# Reshaping a nanobody against an archaeal HEAT repeat protein

The target is a HEAT repeat domain-containing protein from a Thorarchaeota archaeon, possibly just one domain of it.

Target sequence: MVDELLREIKSEDQQVVLNAIDRLGILPDSDATSALTACLKDPRYMVRLFAAVQLGERKDPSAIPSLIESLHDSSLFVRQTAAGALENIGGPKALAAVKKAEAEGLLLDELPDGIILGPV

Starting nanobody: QVQLVESGGGLVQAGGSLRLSCAASGRTSSLSAMGWFRQAQGKEREFVATIILILDYAYYTNSVKGRFTISRDDATNTVYLQMNSLKPEDTAIYYCAAQALNGRFQFTKAEKYDYWGQGTQVTVSS

This is the structural model for those sequences.
Amino acid sequence: MVDELLREIKSEDQQVVLNAIDRLGILPDSDATSALTACLKDPRYMVRLFAAVQLGERKDPSAIPSLIESLHDSSLFVRQTAAGALENIGGPKALAAVKKAEAEGLLLDELPDGIILGPV
Amino acid sequence: QVQLVESGGGLVQAGGSLRLSCAASGRTSSLSAMGWFRQAQGKEREFVATIILILDYAYYTNSVKGRFTISRDDATNTVYLQMNSLKPEDTAIYYCAAQALNGRFQFTKAEKYDYWGQGTQVTVSS
């Protein structure tokens, strides 16, 4: 089961990869977290985004270092999703990293009544 | 600041179809997602489907893939859930929900959705 999904996350077809990521998110196999972590390095931002979603759903603390790296992703959407995943997993290292990313202006603030003060 | 109004629920036989509607009003330009959760009697509220508005991408829980389709009409700020091949286990109160951009894109977590409708009952008889 995991072996088939490991092959599918290497597909050039983005939808095949996204479907495999969804399946990895709910697999009880401990290797699923490692596979999803590898997807955080995919050149396609949609793949990185949904990998971060599923890592947060799994709540496996072993993903925390890789998700912290994703707080500096080139895509704002990936950064925002990584922050959410870290908050869902929890723990002092994860939460401190999210607060640091907020202070650096890397994340979206609350809207519409919350105003991001960063680029003013 | 965002109001959500559902409609389209009802009673239907197994194998039948329903279409739910959720009309959004207010400051809808600040939403990252709109979607549907459901709660069967005696159970916790569970994720069904969402459309990620900024990506124009639909995401579904596994038990409804291939049977349910979420879609959006931008002109009316309305999201639809087309439910086909309904089963008795789909019986629930269906809630429309919307997530603000600061919801950290945790699309399956009810506690990350900021705005909710009042719900519409869907009952599927065997």

Residues are numbered sequentially along each chain, not by an antibody scheme. Every structure and every effect on binding described here comes from computation, not from experiment.

The nanobody sits against the target's helices mainly through two loops. CDR2 covers a hydrophobic stretch that includes the target's Met46, Phe50 and Phe77. CDR3 runs past the target's Gln80 and Gly84 toward the acidic Glu57, Glu87 and Glu102. This design is our first lead, and each mutant is built on the current lead and compared with it.

## 1. Position 57

Problem: What happens if we change the binder's tyrosine 57, in CDR2, to isoleucine?

Solution: The modelled interface deteriorates sharply. Tyr57 hydrogen-bonds to the target's Gln15 and rests against Leu18, Met46 and Phe50, whereas the mutant cannot be placed reliably. Isoleucine is hydrophobic, but probably lacks the reach and flat face this surface needs.

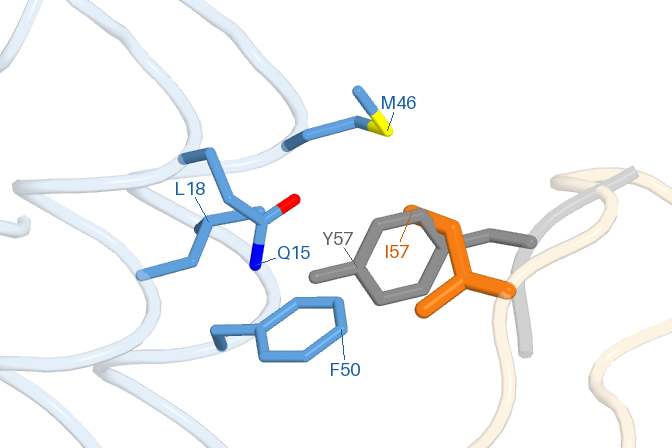
Tyrosine 57 to isoleucine beside the target's Gln15, Leu18, Met46 and Phe50, with the old side chain gray, the new one orange and target residues blue. Dashes in these pictures mark polar contacts in a single prediction; the text counts only contacts that most of the models share.

## 2. Position 57

Problem: How does tyrosine 57 to aspartate fare?

Solution: Predicted binding is greatly reduced, and no dependable pose emerges. Aspartate can accept hydrogen bonds, but it would put a short, charged group beside the target's Leu18, Met46 and Phe50, likely a poor trade for a ring.

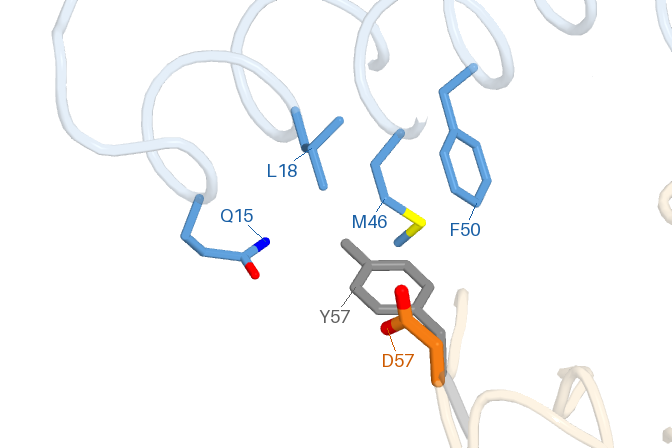
Tyrosine 57 to aspartate, laid onto the lead's pose, with the target's Gln15, Leu18, Met46 and Phe50.

## 3. Positions 105 and 108

Problem: In CDR3, what do phenylalanine 105 to tyrosine and threonine 108 to tyrosine do together?

Solution: The mutant comes out behind in the prediction. In the lead, Phe105 nestles against the target's Phe77, Gln80 and Thr81, and Thr108 hydrogen-bonds to Glu57. The mutant's placement is uncertain. The added hydroxyl at 105 or the added bulk at 108 could be responsible.

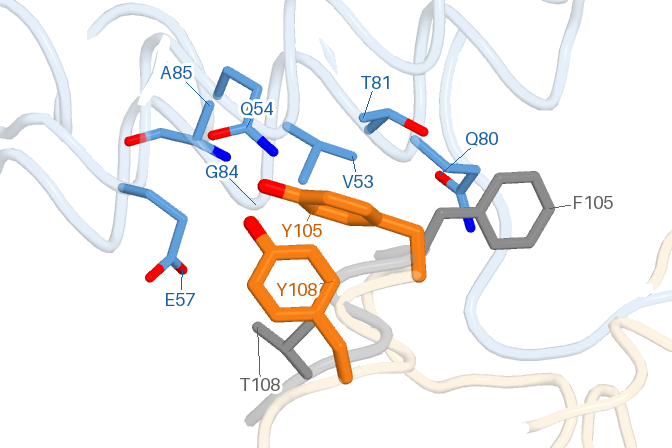
Tyrosine replacing phenylalanine 105 and threonine 108, near the target's Glu57, Gln80 and Thr81.

## 4. Position 57

Problem: What about tyrosine 57 to asparagine?

Solution: This is expected to be a much weaker binder, with no trustworthy pose. Asparagine is neutral, so charge alone seems not to explain the aspartate result. A small amide presumably cannot both reach the target's Gln15 and cover its hydrophobic neighbours.

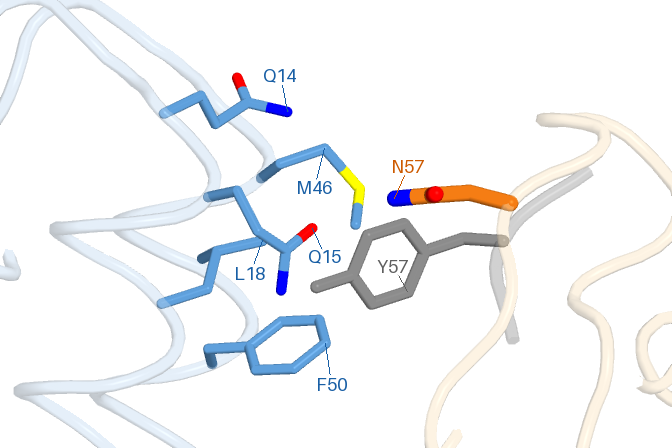
Tyrosine 57 to asparagine, with the target's Gln14, Gln15, Leu18, Met46 and Phe50.

## 5. Position 57

Problem: What is the effect of tyrosine 57 to glycine?

Solution: The mutant falls far behind in the prediction and finds no convincing pose. Glycine has no side chain to clash, which suggests that the loss of tyrosine's own contacts is costly, although a more flexible loop may contribute.

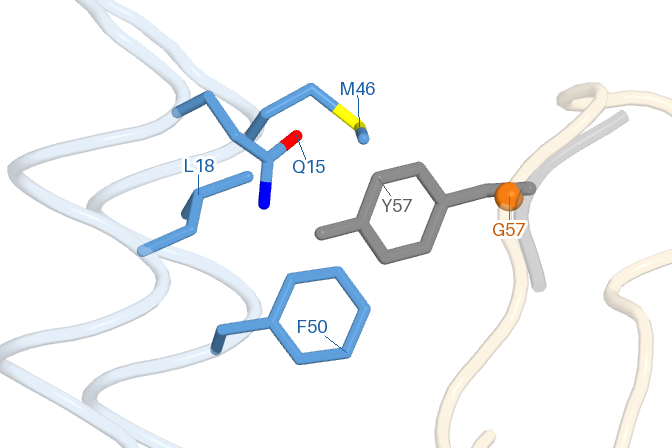
Tyrosine 57 to glycine, overlaid on the lead's pose, with the target's Gln15, Leu18, Met46 and Phe50.

## 6. Positions 55 and 57

Problem: How does CDR2 respond to leucine 55 to valine plus tyrosine 57 to methionine?

Solution: Predicted binding drops steeply, and the complex is poorly defined. The lead's Leu55 sits among the target's Tyr45, Met46, Leu49 and Phe77. Valine is shorter, and methionine lacks tyrosine's ring and hydroxyl. Position 57 alone could explain the result, so valine's effect is unknown.

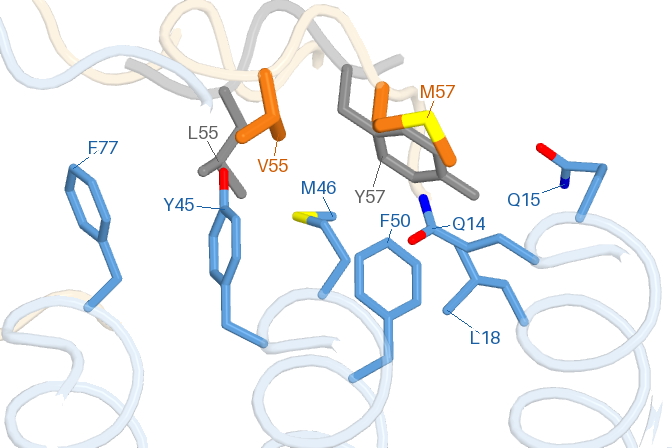
Leucine 55 to valine and tyrosine 57 to methionine, near the target's Gln15, Tyr45, Met46, Phe50 and Phe77.

## 7. Positions 59 and 104

Problem: What follows from tyrosine 59 to arginine in CDR2, with arginine 104 to methionine in CDR3?

Solution: The modelled interface deteriorates. Tyr59 lies against the target's Phe50 and hydrogen-bonds to Asp22 and Gln54. Arg59 instead touches Leu18, hydrogen-bonds to Asn19 and forms a salt bridge with Asp22, which loses its pairing with the binder's framework Lys65.

Arg104 forms salt bridges with the target's Glu87 and Glu102, while Met104 makes no lasting contact. The nanobody also moves, and the two substitutions' effects cannot be separated.

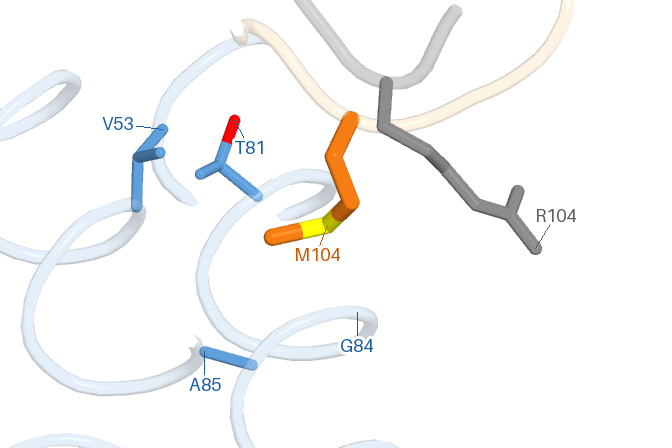
Arginine 104 to methionine, with the old binder laid onto the new pose, near the target's Val53, Thr81, Gly84 and Ala85.

## 8. Positions 55 and 105

Problem: What if we combine leucine 55 to tyrosine with phenylalanine 105 to leucine?

Solution: Predicted binding is much reduced, leaving no reliable pose. Both original residues touch the target's Phe77. Tyrosine may crowd the space at 55, or leucine may underfill the space at 105.

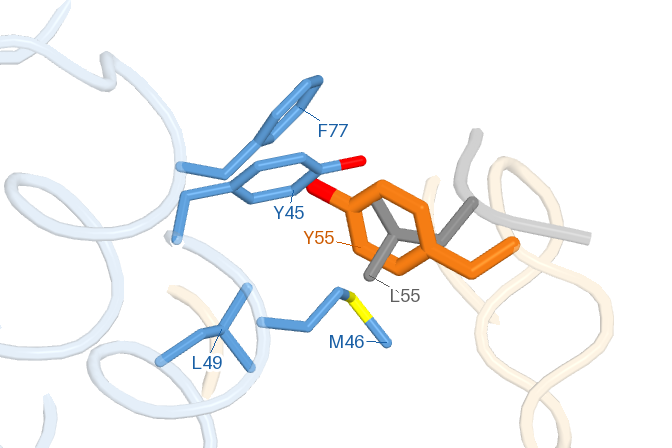
Leucine 55 to tyrosine, with the target's Tyr45, Met46, Leu49 and Phe77.

## 9. Position 58

Problem: What does alanine 58 to glutamine do in CDR2?

Solution: Predicted binding is essentially unchanged. Although position 58 lies between the interface tyrosines, neither side chain there keeps in touch with the target. The lead retains alanine.

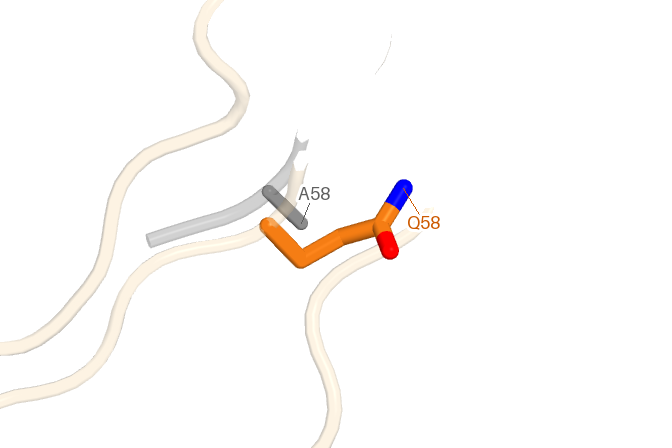
Alanine 58 to glutamine, with no target residue near enough to draw.

## 10. Position 105

Problem: How does phenylalanine 105 to glutamate fare?

Solution: The modelled interface deteriorates badly, with no credible placement. Glutamate removes the ring from the target's Phe77, Gln80 and Thr81, and probably brings a charge where it is hard to hydrate. This single substitution points to Phe105 as an anchor.

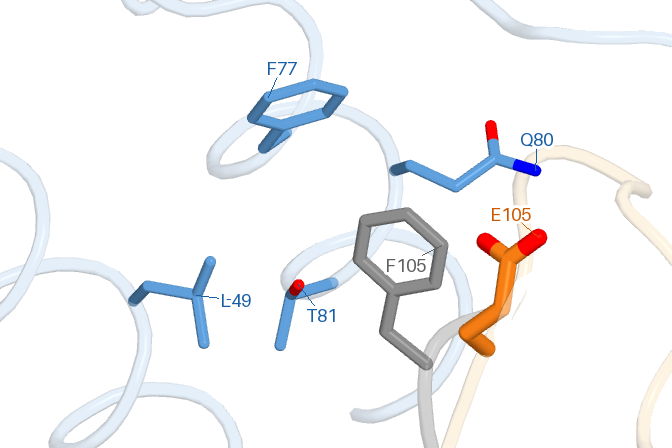
Phenylalanine 105 to glutamate, laid onto the lead's pose, with the target's Leu49, Phe77, Gln80 and Thr81.

## 11. Position 101

Problem: What comes of leucine 101 to alanine in CDR3?

Solution: The mutant comes out about level in the prediction. Leu101 touches the target's Leu111, while Ala101 touches Glu110. As the nanobody resettles, its Phe105 reaches the target's Leu49, its Phe107 meets Phe50, and its Gln106 hydrogen-bonds to the Gly84 backbone. These gains may offset the loss. The starting design remains the lead.

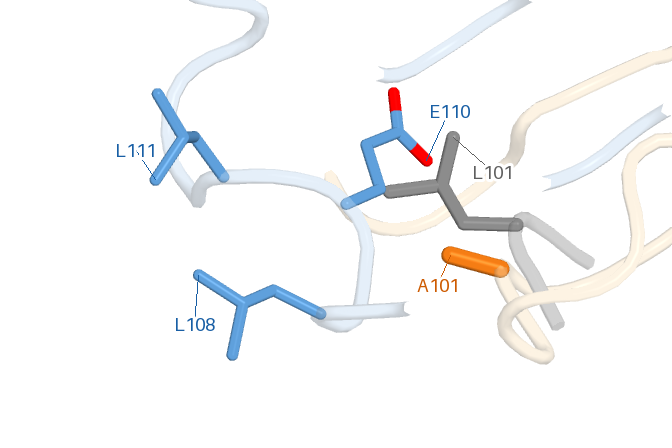
Leucine 101 to alanine, with the target's Leu108, Glu110 and Leu111.

## 12. Position 54

Problem: What happens with isoleucine 54 to arginine in CDR2?

Solution: The modelled interface improves. Arg54 keeps isoleucine's contact with the target's Phe77 and adds a salt bridge to Asp109. Arginine plausibly suits this spot because its hydrocarbon stem can lie along a ring while its tip reaches polar partners.

The binder's Gly103 backbone also hydrogen-bonds to the target's Asp109, and its Phe105 and Phe107 reach Leu49 and Phe50, respectively, though its Leu101 leaves Leu111. This mutant becomes the current lead.

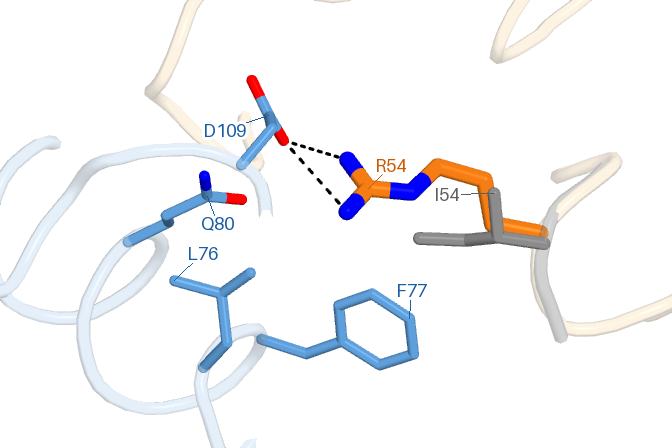
Isoleucine 54 to arginine, with the target's Leu76, Phe77, Gln80 and Asp109.

## 13. Positions 30 and 103

Problem: What do serine 30 to aspartate in CDR1 and glycine 103 to proline in CDR3 do together?

Solution: Predicted binding is improved. Neither residue at 30 holds a contact with the target. Pro103 gives up glycine's backbone hydrogen bond to the target's Asp109 and only grazes Gln80, while the binder's Arg104 regains an earlier contact with Gly84.

The contacts do not really explain the gain. Proline may stiffen the loop usefully, but neither substitution is tested alone. Both are carried forward.

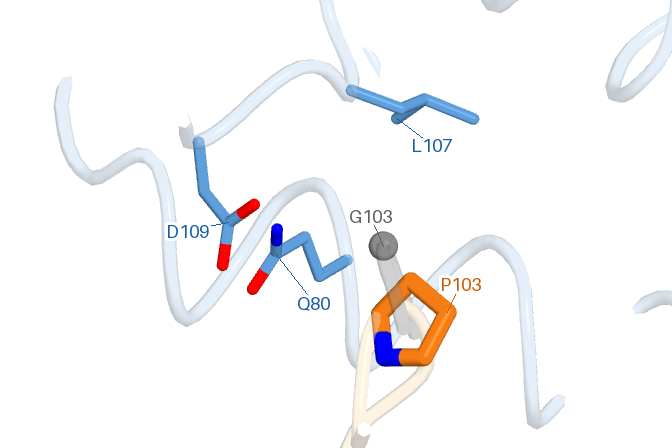
Glycine 103 to proline, with the target's Gln80, Leu107 and Asp109.

## 14. Positions 59 and 108

Problem: How does tyrosine 59 to aspartate fare alongside threonine 108 to asparagine?

Solution: We expect a far weaker binder. Asp59 loses tyrosine's contact with the target's Phe50 and its hydrogen bond to Gln54, and sits near the like-charged Asp22. Asn108 merely brushes the target's Glu57, where threonine makes a hydrogen bond, and the binder's Phe107 leaves Val53. Repulsion and lost contacts may both matter, and the lead stands.

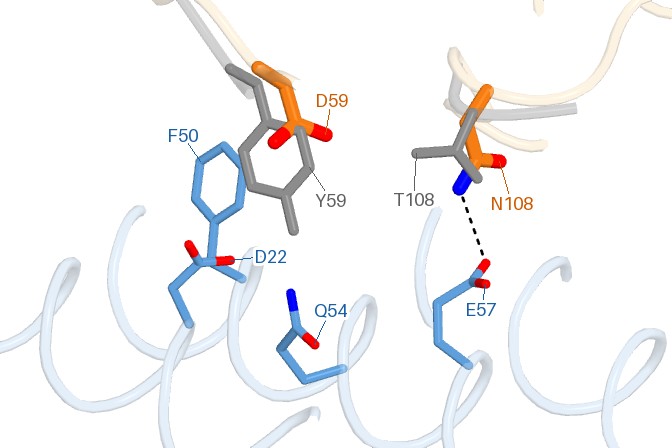
Tyrosine 59 to aspartate and threonine 108 to asparagine, with the target's Asp22, Phe50, Gln54 and Glu57.

## 15. Position 104

Problem: What is the effect of arginine 104 to isoleucine?

Solution: The mutant comes out ahead in the prediction and becomes the current lead. Ile104 trades the salt bridges to the target's Glu87 and Glu102 for nonpolar contact with those residues, Ala83 and Val98. The binder's Phe105 gains a backbone-to-backbone hydrogen bond with the target's Gln80, its Pro103 meets Leu107, and its Ile52 reaches Phe77.

A compact, branched side chain may let the loop settle closer. Hydrophobicity may not be the whole story, since methionine makes no steady contact here in mutant 7, albeit with other differences present.

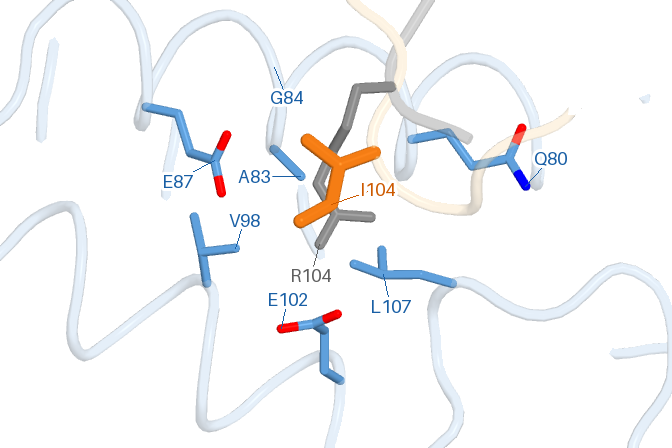
Arginine 104 to isoleucine, with the target's Ala83, Glu87, Val98 and Glu102.

## 16. Position 59

Problem: What does tyrosine 59 to glutamate do?

Solution: Predicted binding is sharply reduced, and the pose is unreliable. As with aspartate, the likely costs are losing the ring against the target's Phe50 and bringing negative charge toward Asp22. The lead keeps tyrosine.

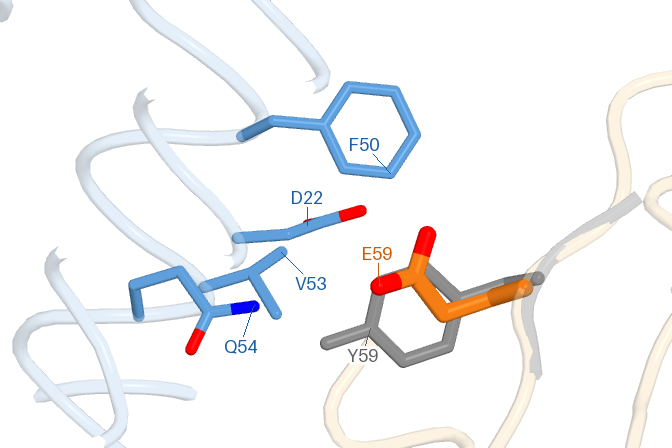
Tyrosine 59 to glutamate, overlaid on the lead's pose, with the target's Asp22, Phe50, Val53 and Gln54.

## The final design

The best design overall is mutant 15, carrying serine 30 to aspartate, isoleucine 54 to arginine, glycine 103 to proline and arginine 104 to isoleucine. Its interface is modelled with confidence, and its predicted binding is far better than the starting design's.

Final sequence: QVQLVESGGGLVQAGGSLRLSCAASGRTSDLSAMGWFRQAQGKEREFVATIILRLDYAYYTNSVKGRFTISRDDATNTVYLQMNSLKPEDTAIYYCAAQALNPIFQFTKAEKYDYWGQGTQVTVSS

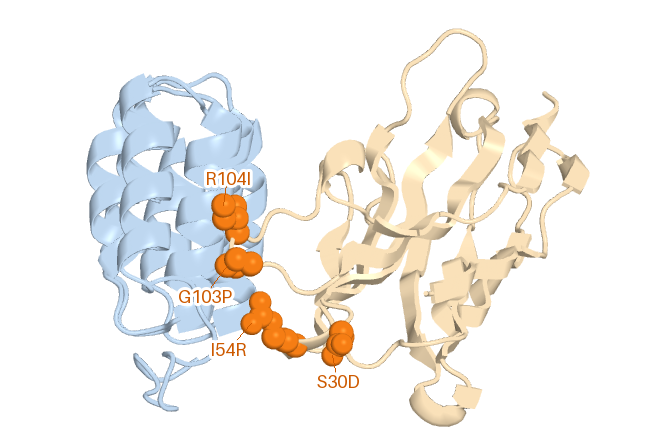
The whole final complex, with the target pale blue, the binder pale orange and side chains that differ from the start as orange spheres.

## What this target wants

The predictions favor aromatic anchors on the target's hydrophobic stretch: binder Tyr57 against Leu18, Met46 and Phe50, Tyr59 against Phe50, and Phe105 against Phe77, Gln80 and Thr81. The tyrosines also hydrogen-bond to the target's Gln15 and Gln54. The binder's Leu55 fills hydrophobic space nearby and its Thr108 hydrogen-bonds to Glu57. Both look worth keeping, though neither is changed alone.

At binder position 54, the predictions favor arginine, which in the final model lies against the target's Phe77 and hydrogen-bonds to Gln80 rather than pairing with Asp109. At 104 they favor isoleucine, reaching the target's Ala83 and Val98, over a salt-bridging arginine. Pro103 and Asp30 are supported only as a pair, and positions 58 and 101 tolerate the substitutions tried.

The predictions argue against small or non-aromatic residues at binder position 57, and against negative charge at 59 or 105.